User: The target is a bacterial DUF1905 domain-containing protein.

Target sequence: MNNKTYEFIAEIKKVPDIDGAYIEFPYDIKQEFGKGRVKVSATFNGESYNGSLVNMGLKNEDGSICYIIGIRKDIRQKINKQVGEKIKVTIKERE

Starting nanobody, numbered sequentially: DVQLQASGGGSVQAGGSLRLSCVASQNVDGMMYVGWYRQVPGSQRERVALIFVDEITYAGSVEGRFTISRDNAKNSIYLQMNNLKPEDSAVYYCRAYKGRSYWGQGTQVTVSS

Predicted complex (target, then binder):
Amino acid sequence: MNNKTYEFIAEIKKVPDIDGAYIEFPYDIKQEFGKGRVKVSATFNGESYNGSLVNMGLKNEDGSICYIIGIRKDIRQKINKQVGEKIKVTIKERE
Amino acid sequence: DVQLQASGGGSVQAGGSLRLSCVASQNVDGMMYVGWYRQVPGSQRERVALIFVDEITYAGSVEGRFTISRDNAKNSIYLQMNNLKPEDSAVYYCRAYKGRSYWGQGTQVTVSS
Repeated sequence: MNNKTYEFIAEIKKVPDIDGAYIEFPYDIKQEFGKGRVKVSATFNGESYNGSLVNMGLKNEDGSICYIIGIRKDIRQKINKQVGEKIKVTIKERE
Repeated sequence: DVQLQASGGGSVQAGGSLRLSCVASQNVDGMMYVGWYRQVPGSQRERVALIFVDEITYAGSVEGRFTISRDNAKNSIYLQMNNLKPEDSAVYYCRAYKGRSYWGQGTQVTVSS
């Protein structure tokens, strides 16, 4: 298990056609964790969230896989942020 | 391209239960979202239940009675429908989104009084 904590600024992105949102993870999770799907403990502007880093078919500009984590509506409401706004994200692998 | 095969519909009396299944031709854990929709003739297709990553949502009319789930090992999504009402009669369609929407062929649910 990787004990590294990742910290970065990210924009809240809209899921097509539904009321959902996600954050792009700016690293390759196969390289960082040796897995294609990773359970994580995250914070969004300090608000805790247990989720997963996943491949949902998105690509970065260079054609590499863009991994994401979902950010629930109740979390967006609690931190008073909406789609299009930037937030501070921390990510750490969990069991 | 993703192909979806829906099954499990049928006729049941009010108060009964049915379990719908939808088998995908690709891993469902690679779909941005998956869900169930339903349509009665003359109406728009309406969302019944949706899974987006770890977030599940339901239409208000089915909350507490229907449960969506998925089994990534079987490339399947399910809709457990309990305490069925005549108003639940419809063709039910599974949906998966992976760059675009893919739809199952539909399965008829008929609930009689």

All structures and binding effects here are computed, not measured.

After Y33W and F52H together, does the binder bind the target more or less avidly?

Reply: Far less avidly, the predictions suggest. In the starting design, the binder's Tyr33 in CDR1 rests against the target's Val15 and Ile18 and hydrogen-bonds to the backbone of Pro16. Phe52 in CDR2 meets the target's Val15, Ile18, Ala21 and Gly70. The variant has no reliably modelled binding position. Tryptophan may be too bulky or histidine too polar for this greasy patch, but their effects cannot be separated. The starting design remains the baseline.

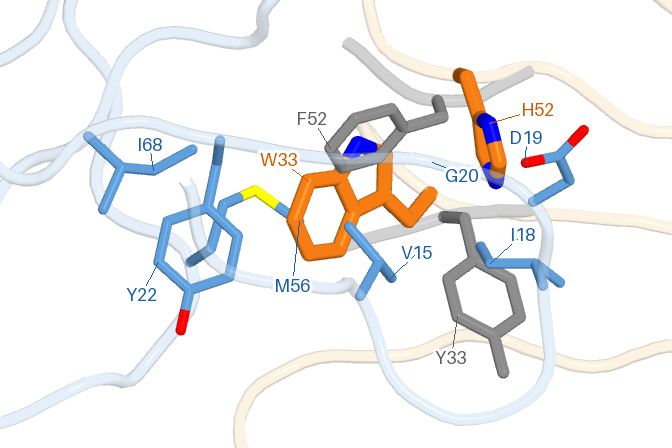
Y33W and F52H near the target's Val15, Ile18 and Gly20, with old side chains in gray, new ones in orange and target residues in blue. Only one of the repeated predictions is pictured each time, with dashes for its possible hydrogen bonds; only those that persist from model to model count as bonds in the text.

User: What happens to binding if we go with L50Y and F52L?

Reply: Predicted binding gets weaker. The binder's Leu50 in CDR2 normally joins Phe52 against the target's Ile18. Enlarging one while shrinking the other may spoil that fit, though the modelled complex is too uncertain to show new contacts or implicate either substitution. Neither is kept.

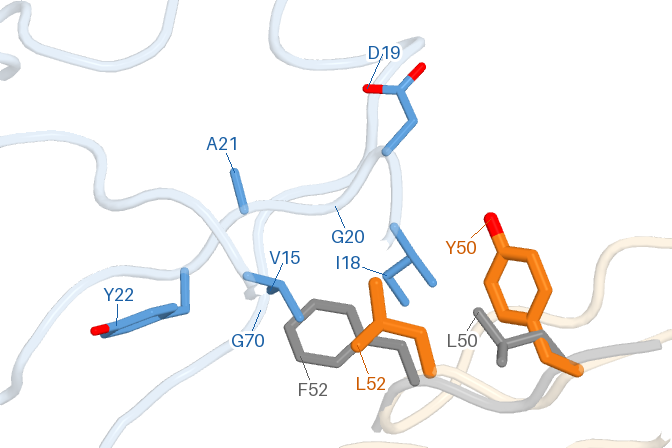
L50Y and F52L beside the target's Val15, Ile18 and Ala21.

User: Is the Y33L variant a poorer binder of the target than the baseline?

Reply: Yes, it is predicted to be poorer, and again its placement is uncertain. Leucine is hydrophobic but lacks tyrosine's flat ring and hydroxyl, so it probably cannot both cover the target's Val15 and Ile18 and hydrogen-bond to the Pro16 backbone. Tyr33 stays.

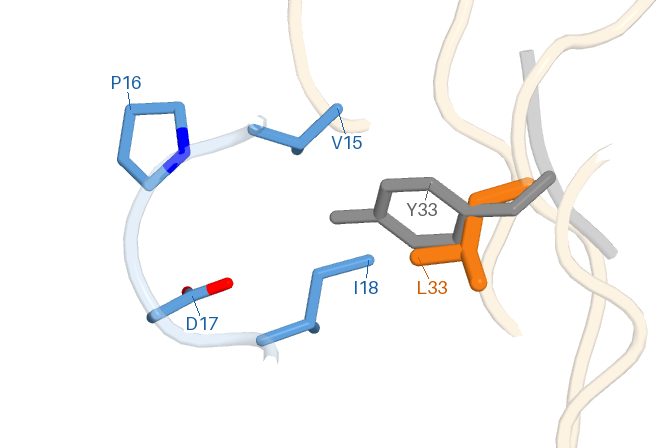
Y33L next to the target's Val15, Pro16, Asp17 and Ile18.

User: Is the V53M variant predicted to bind the target more strongly?

Reply: Yes, it appears to bind more strongly. The binder's Val53 in CDR2 only grazes the target's Met56, whereas methionine settles against Val54, Met56, Ile68 and Gly70. Its longer, flexible chain probably reaches a hydrophobic surface that valine leaves uncovered.

Elsewhere, the binder's Asp54 gains contact with the target's Tyr49 and a salt bridge to Arg72, and Tyr33 hydrogen-bonds to the target's Asp17. The binder's framework residue Arg70 also no longer sits near the target's like-charged Arg37. V53M enters the baseline.

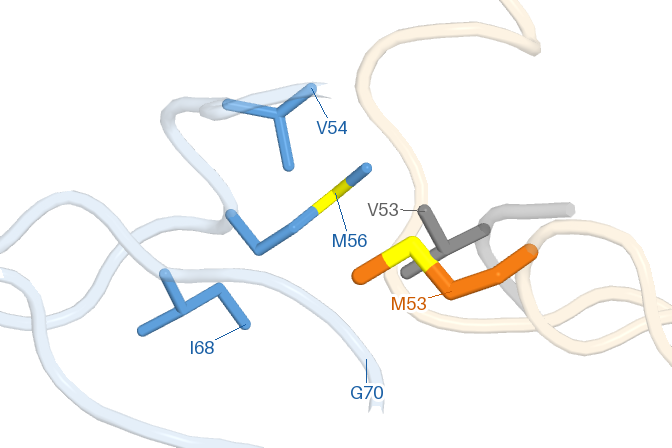
V53M with the target's Val54, Met56, Ile68 and Gly70.

User: Determine whether binding rises after R95H.

Reply: Yes, it rises in the predictions. The binder's Arg95 in CDR3 forms a salt bridge with the target's Asp17, while histidine makes no lasting contact. The binder's Tyr33 also trades its hydrogen bond to Asp17 for packing against Pro16. These contacts don't readily explain the gain, although exposed salt bridges often contribute little because water competes for both charges. R95H is carried forward.

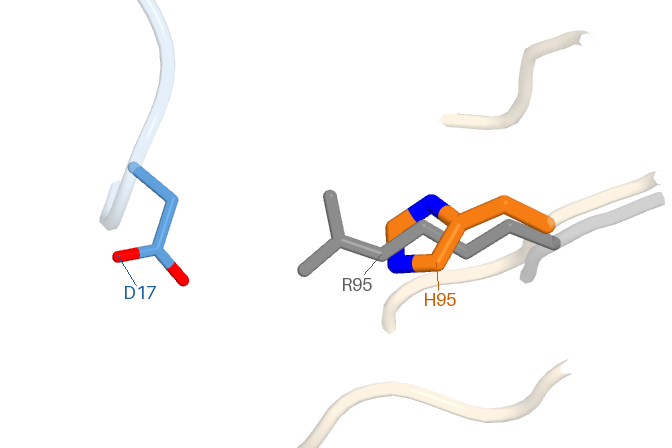
R95H and the target's Asp17.

User: Would you be able to tell me whether D54Q damages the interface in this next round?

Reply: Yes, predicted binding suffers badly. The binder's Asp54 in CDR2 lies against the target's Tyr49, hydrogen-bonds to it and pairs with Arg72. Glutamine retains only the hydrogen bond. Being neutral, it cannot form the salt bridge, and its extra length may disturb the packing. Asp54 stays.

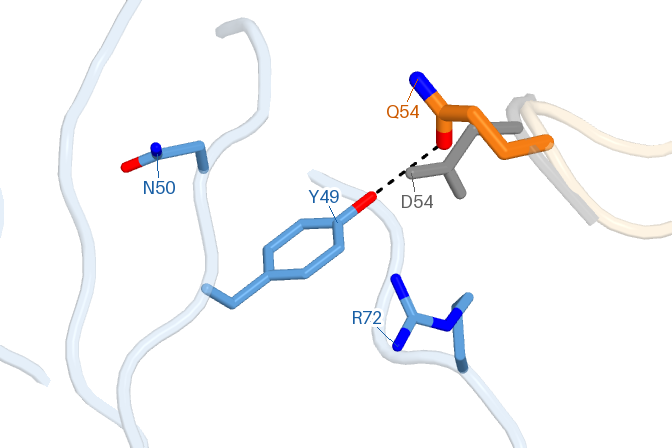
D54Q near the target's Tyr49, Asn50 and Arg72.

User: After G30T and M31I, does the binder hold the target more or less avidly?

Reply: More avidly, according to the predictions. The binder's Gly30 and Met31 in CDR1 only brush the target's Met56. Thr30 and Ile31 do much the same, with Thr30 also skimming Asn55, so direct contacts offer little explanation. Replacing a flexible glycine might steady the loop, but neither substitution can be credited alone. Both join V53M and R95H in the baseline.

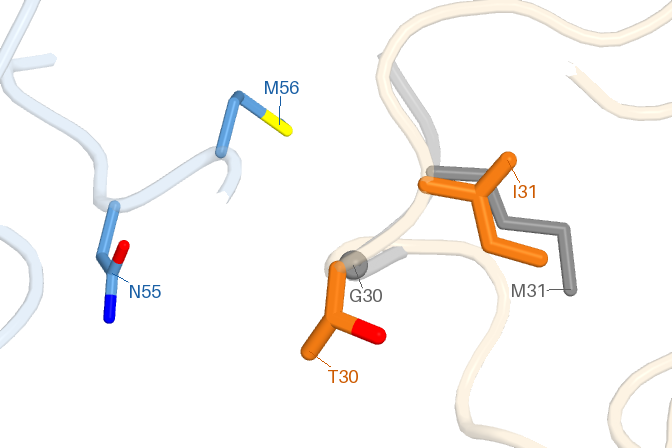
G30T and M31I beside the target's Asn55 and Met56.

User: What happens to binding if we go with D29E?

Reply: Nothing really; predicted binding is roughly unchanged. The binder's Asp29 in CDR1 leans on the target's Arg37 and makes a backbone hydrogen bond with it. Glutamate only lightly touches Arg37 and Met56. Either the closer contact is worth little or the retained negative charge is enough. The baseline keeps Asp29.

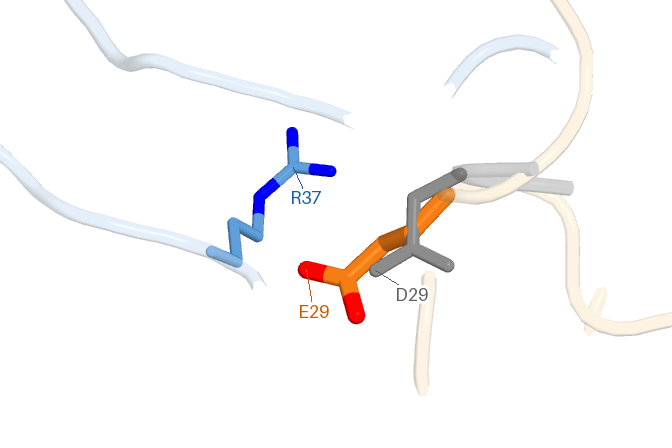
D29E and the target's Arg37.

User: Is the M53S variant a poorer binder than the baseline?

Reply: Yes, a much poorer one in the predictions. The binder's Met53 covers the target's Val54, Met56 and Ile68, while the small, polar serine scarcely reaches Ser52, Met56 and Gly70. The binder's Phe52 picks up contact with the target's Gly70, but Asp54 loses its Tyr49 packing and Arg72 salt bridge, and the binder's Arg70 is back near the target's Arg37.

Taken with valine's result, this suggests that position 53 needs hydrophobic reach, which may also help seat its neighbour. Met53 stays.

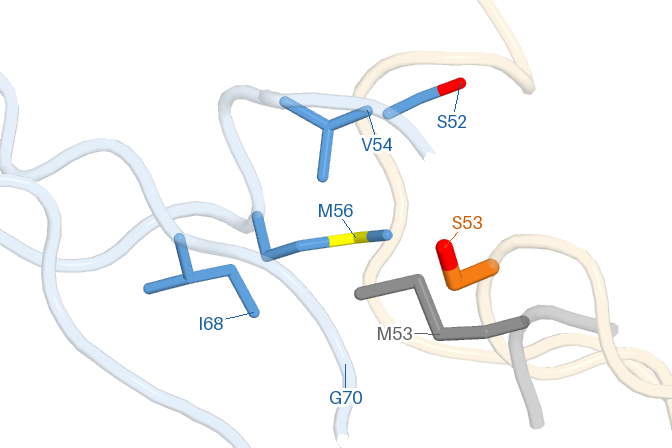
M53S among the target's Ser52, Val54, Met56, Ile68 and Gly70.

User: Is the T30S variant predicted to bind more strongly?

Reply: No, it appears comparable. Threonine and serine at binder position 30 both just skim the target's Asn55 and Met56, so threonine's extra methyl group seems to add little. The baseline retains Thr30.

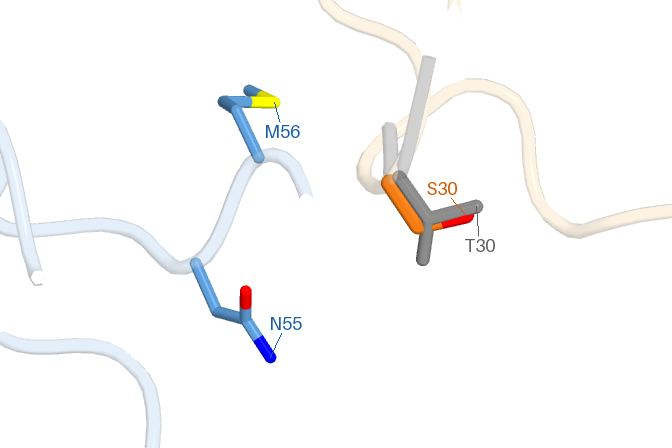
T30S near the target's Asn55 and Met56.

User: Determine whether binding rises after F52L on its own.

Reply: No, predicted binding falls sharply. The binder's Phe52 spans the target's Val15, Ile18, Gly20 and Ala21, and leucine no longer reaches Ala21. The binder's Asp54 also loses its hold on the target's Tyr49 and Arg72, while Arg70 of the binder approaches the target's Arg37. The broad aromatic ring probably both fills this patch and positions CDR2 in a way leucine cannot. Phe52 stays.

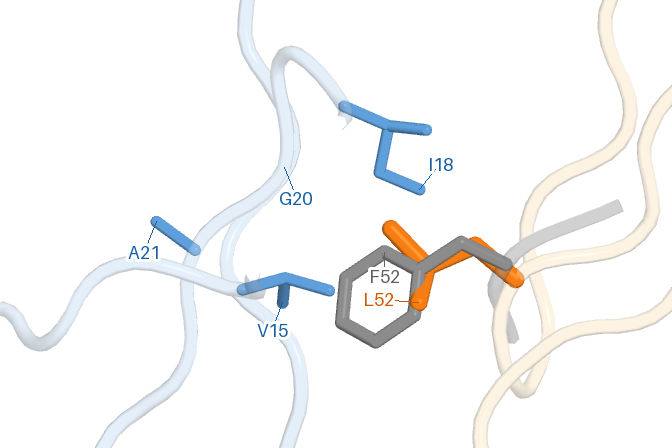
F52L against the target's Val15, Ile18, Gly20 and Ala21.

User: Can you tell me whether F52L combined with Y97N damages the interface?

Reply: Yes, binding is expected to suffer severely. The binder's Leu52 now touches just the target's Val15 and Ile18. In CDR3, Tyr97's packing on the target's Pro16 gives way to a hydrogen bond from Asn97 to Asp17.

The binder's Asp29 loses its backbone bond with the target's Arg37, Asp54 lets go of Tyr49, and the binder's Arg70 again nears Arg37. Because F52L alone already causes a large predicted loss, this round says little about Y97N beyond its failure to compensate. Neither is kept.

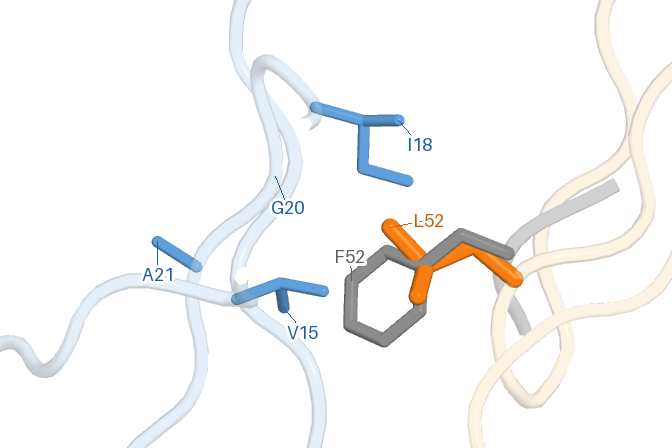
The F52L substitution of this pair, with the target's Val15, Ile18, Gly20 and Ala21.

User: After E55Y, does the binder bind more or less avidly?

Reply: Much less avidly, as modelled. The binder's Glu55 in CDR2 lies along the target's Arg72 and hydrogen-bonds to the backbone of Lys73. Tyrosine still contacts Arg72 but gives up that bond and the negative charge.

Although the binder's Met53 gains contact with the target's Ile69, Asp54 loses its Tyr49 packing and Arg72 salt bridge. Asp29's backbone bond with the target's Arg37 also goes, and the binder's Arg70 moves close to that arginine. Contact with Arg72 alone seems insufficient, and Glu55 stays.

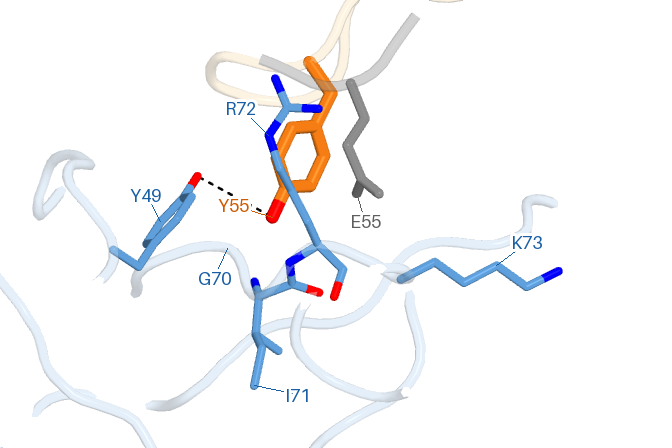
E55Y near the target's Tyr49, Arg72 and Lys73.

User: And what happens to binding if we go with E55D?

Reply: It gets far weaker in the predictions. Aspartate preserves the charge and the contact with the target's Arg72, yet it too lacks the bond to the Lys73 backbone. The binder's Met53 shifts from the target's Met56 to Ile69, and Asp54 loses its packing and hydrogen bond with Tyr49. Both replacements suggest that Glu55 needs its carboxylate at just the right distance, so charge alone will not do. The baseline is unchanged.

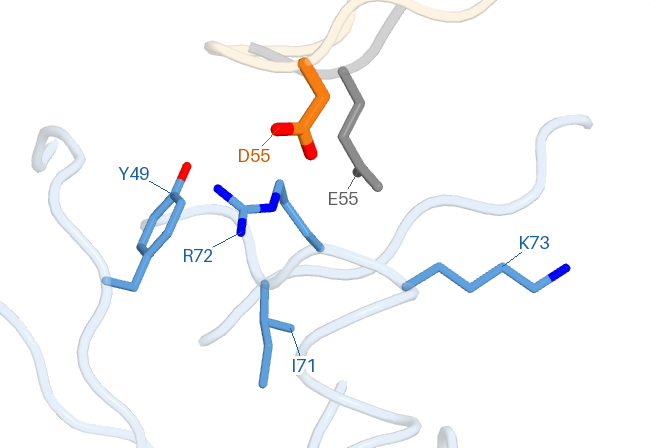
E55D beside the target's Tyr49, Ile71, Arg72 and Lys73.

User: Is the variant with only Y97N a poorer binder than the baseline?

Reply: Yes, it is predicted to be far poorer. The binder's Tyr97 rests on the target's Pro16, while asparagine finds no stable partner here. The binder's Arg47 gains a hydrogen bond to the backbone of the target's Asp17, but Asp54 loses its Tyr49 packing. Aromatic rings stack well on proline, and losing that support probably costs more than the new bond returns. Tyr97 stays.

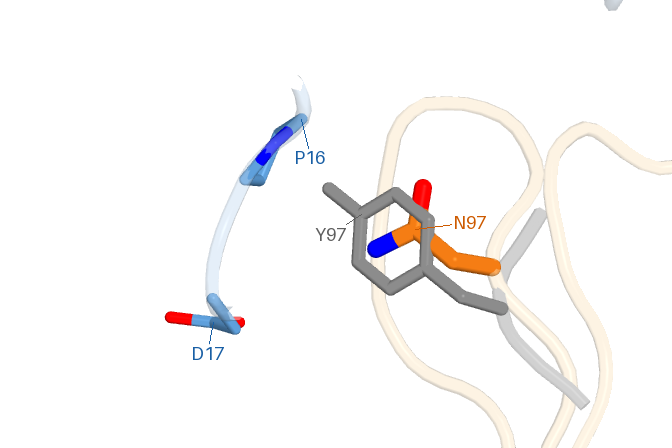
Y97N with the target's Pro16 and Asp17.

User: Is the I31L variant predicted to bind more strongly?

Reply: No, it appears about equal. Isoleucine and leucine at binder position 31 each make only glancing contact with the target's Met56, so their different branching probably matters little. Ile31 remains.

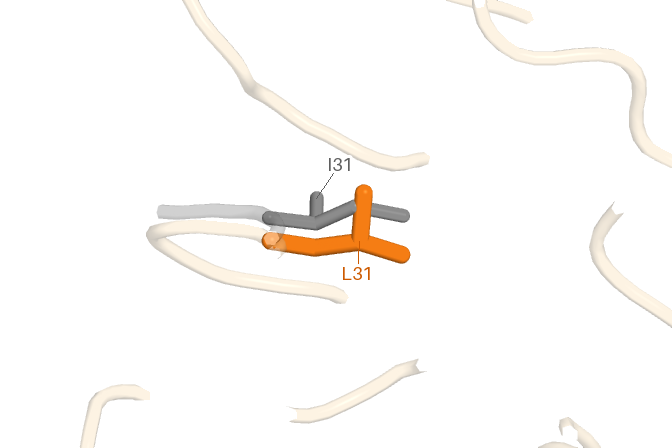
I31L, with no target residue near enough to be drawn.

User: Which design is best overall, and what does this target want from a binder?

Reply: The best design carries G30T, M31I, V53M and R95H. It is predicted to bind far better than the starting nanobody, with a confidently modelled interface.

Final sequence: DVQLQASGGGSVQAGGSLRLSCVASQNVDTIMYVGWYRQVPGSQRERVALIFMDEITYAGSVEGRFTISRDNAKNSIYLQMNNLKPEDSAVYYCHAYKGRSYWGQGTQVTVSS

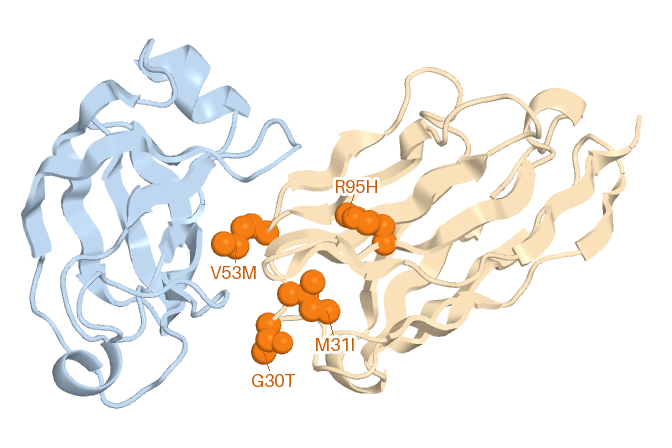
The whole final complex, with the target in pale blue, the binder in pale orange and side chains that differ from the start as orange spheres.

The predictions favor aromatic rings on the target's loop from Val15 to Gly20, supplied by the binder's Tyr33, Phe52 and Tyr97. The binder's Met32 and Leu50 add hydrophobic contacts, though neither is tested alone. Position 53 favors a long hydrophobic side chain, such as methionine, that reaches the target's Val54, Met56 and Ile68.

Beside these hydrophobic patches, the predictions favor precisely placed acids: the binder's Asp54 for the target's Tyr49 and Arg72, and Glu55 for Arg72 and the Lys73 backbone. Binder positions 29 to 31 tolerate conservative swaps, and histidine is preferred to arginine at 95 despite the lost salt bridge.

The changes to avoid are replacing the binder's interface aromatics with smaller side chains, shortening Met53, neutralizing Asp54, and altering the reach or chemistry of Glu55.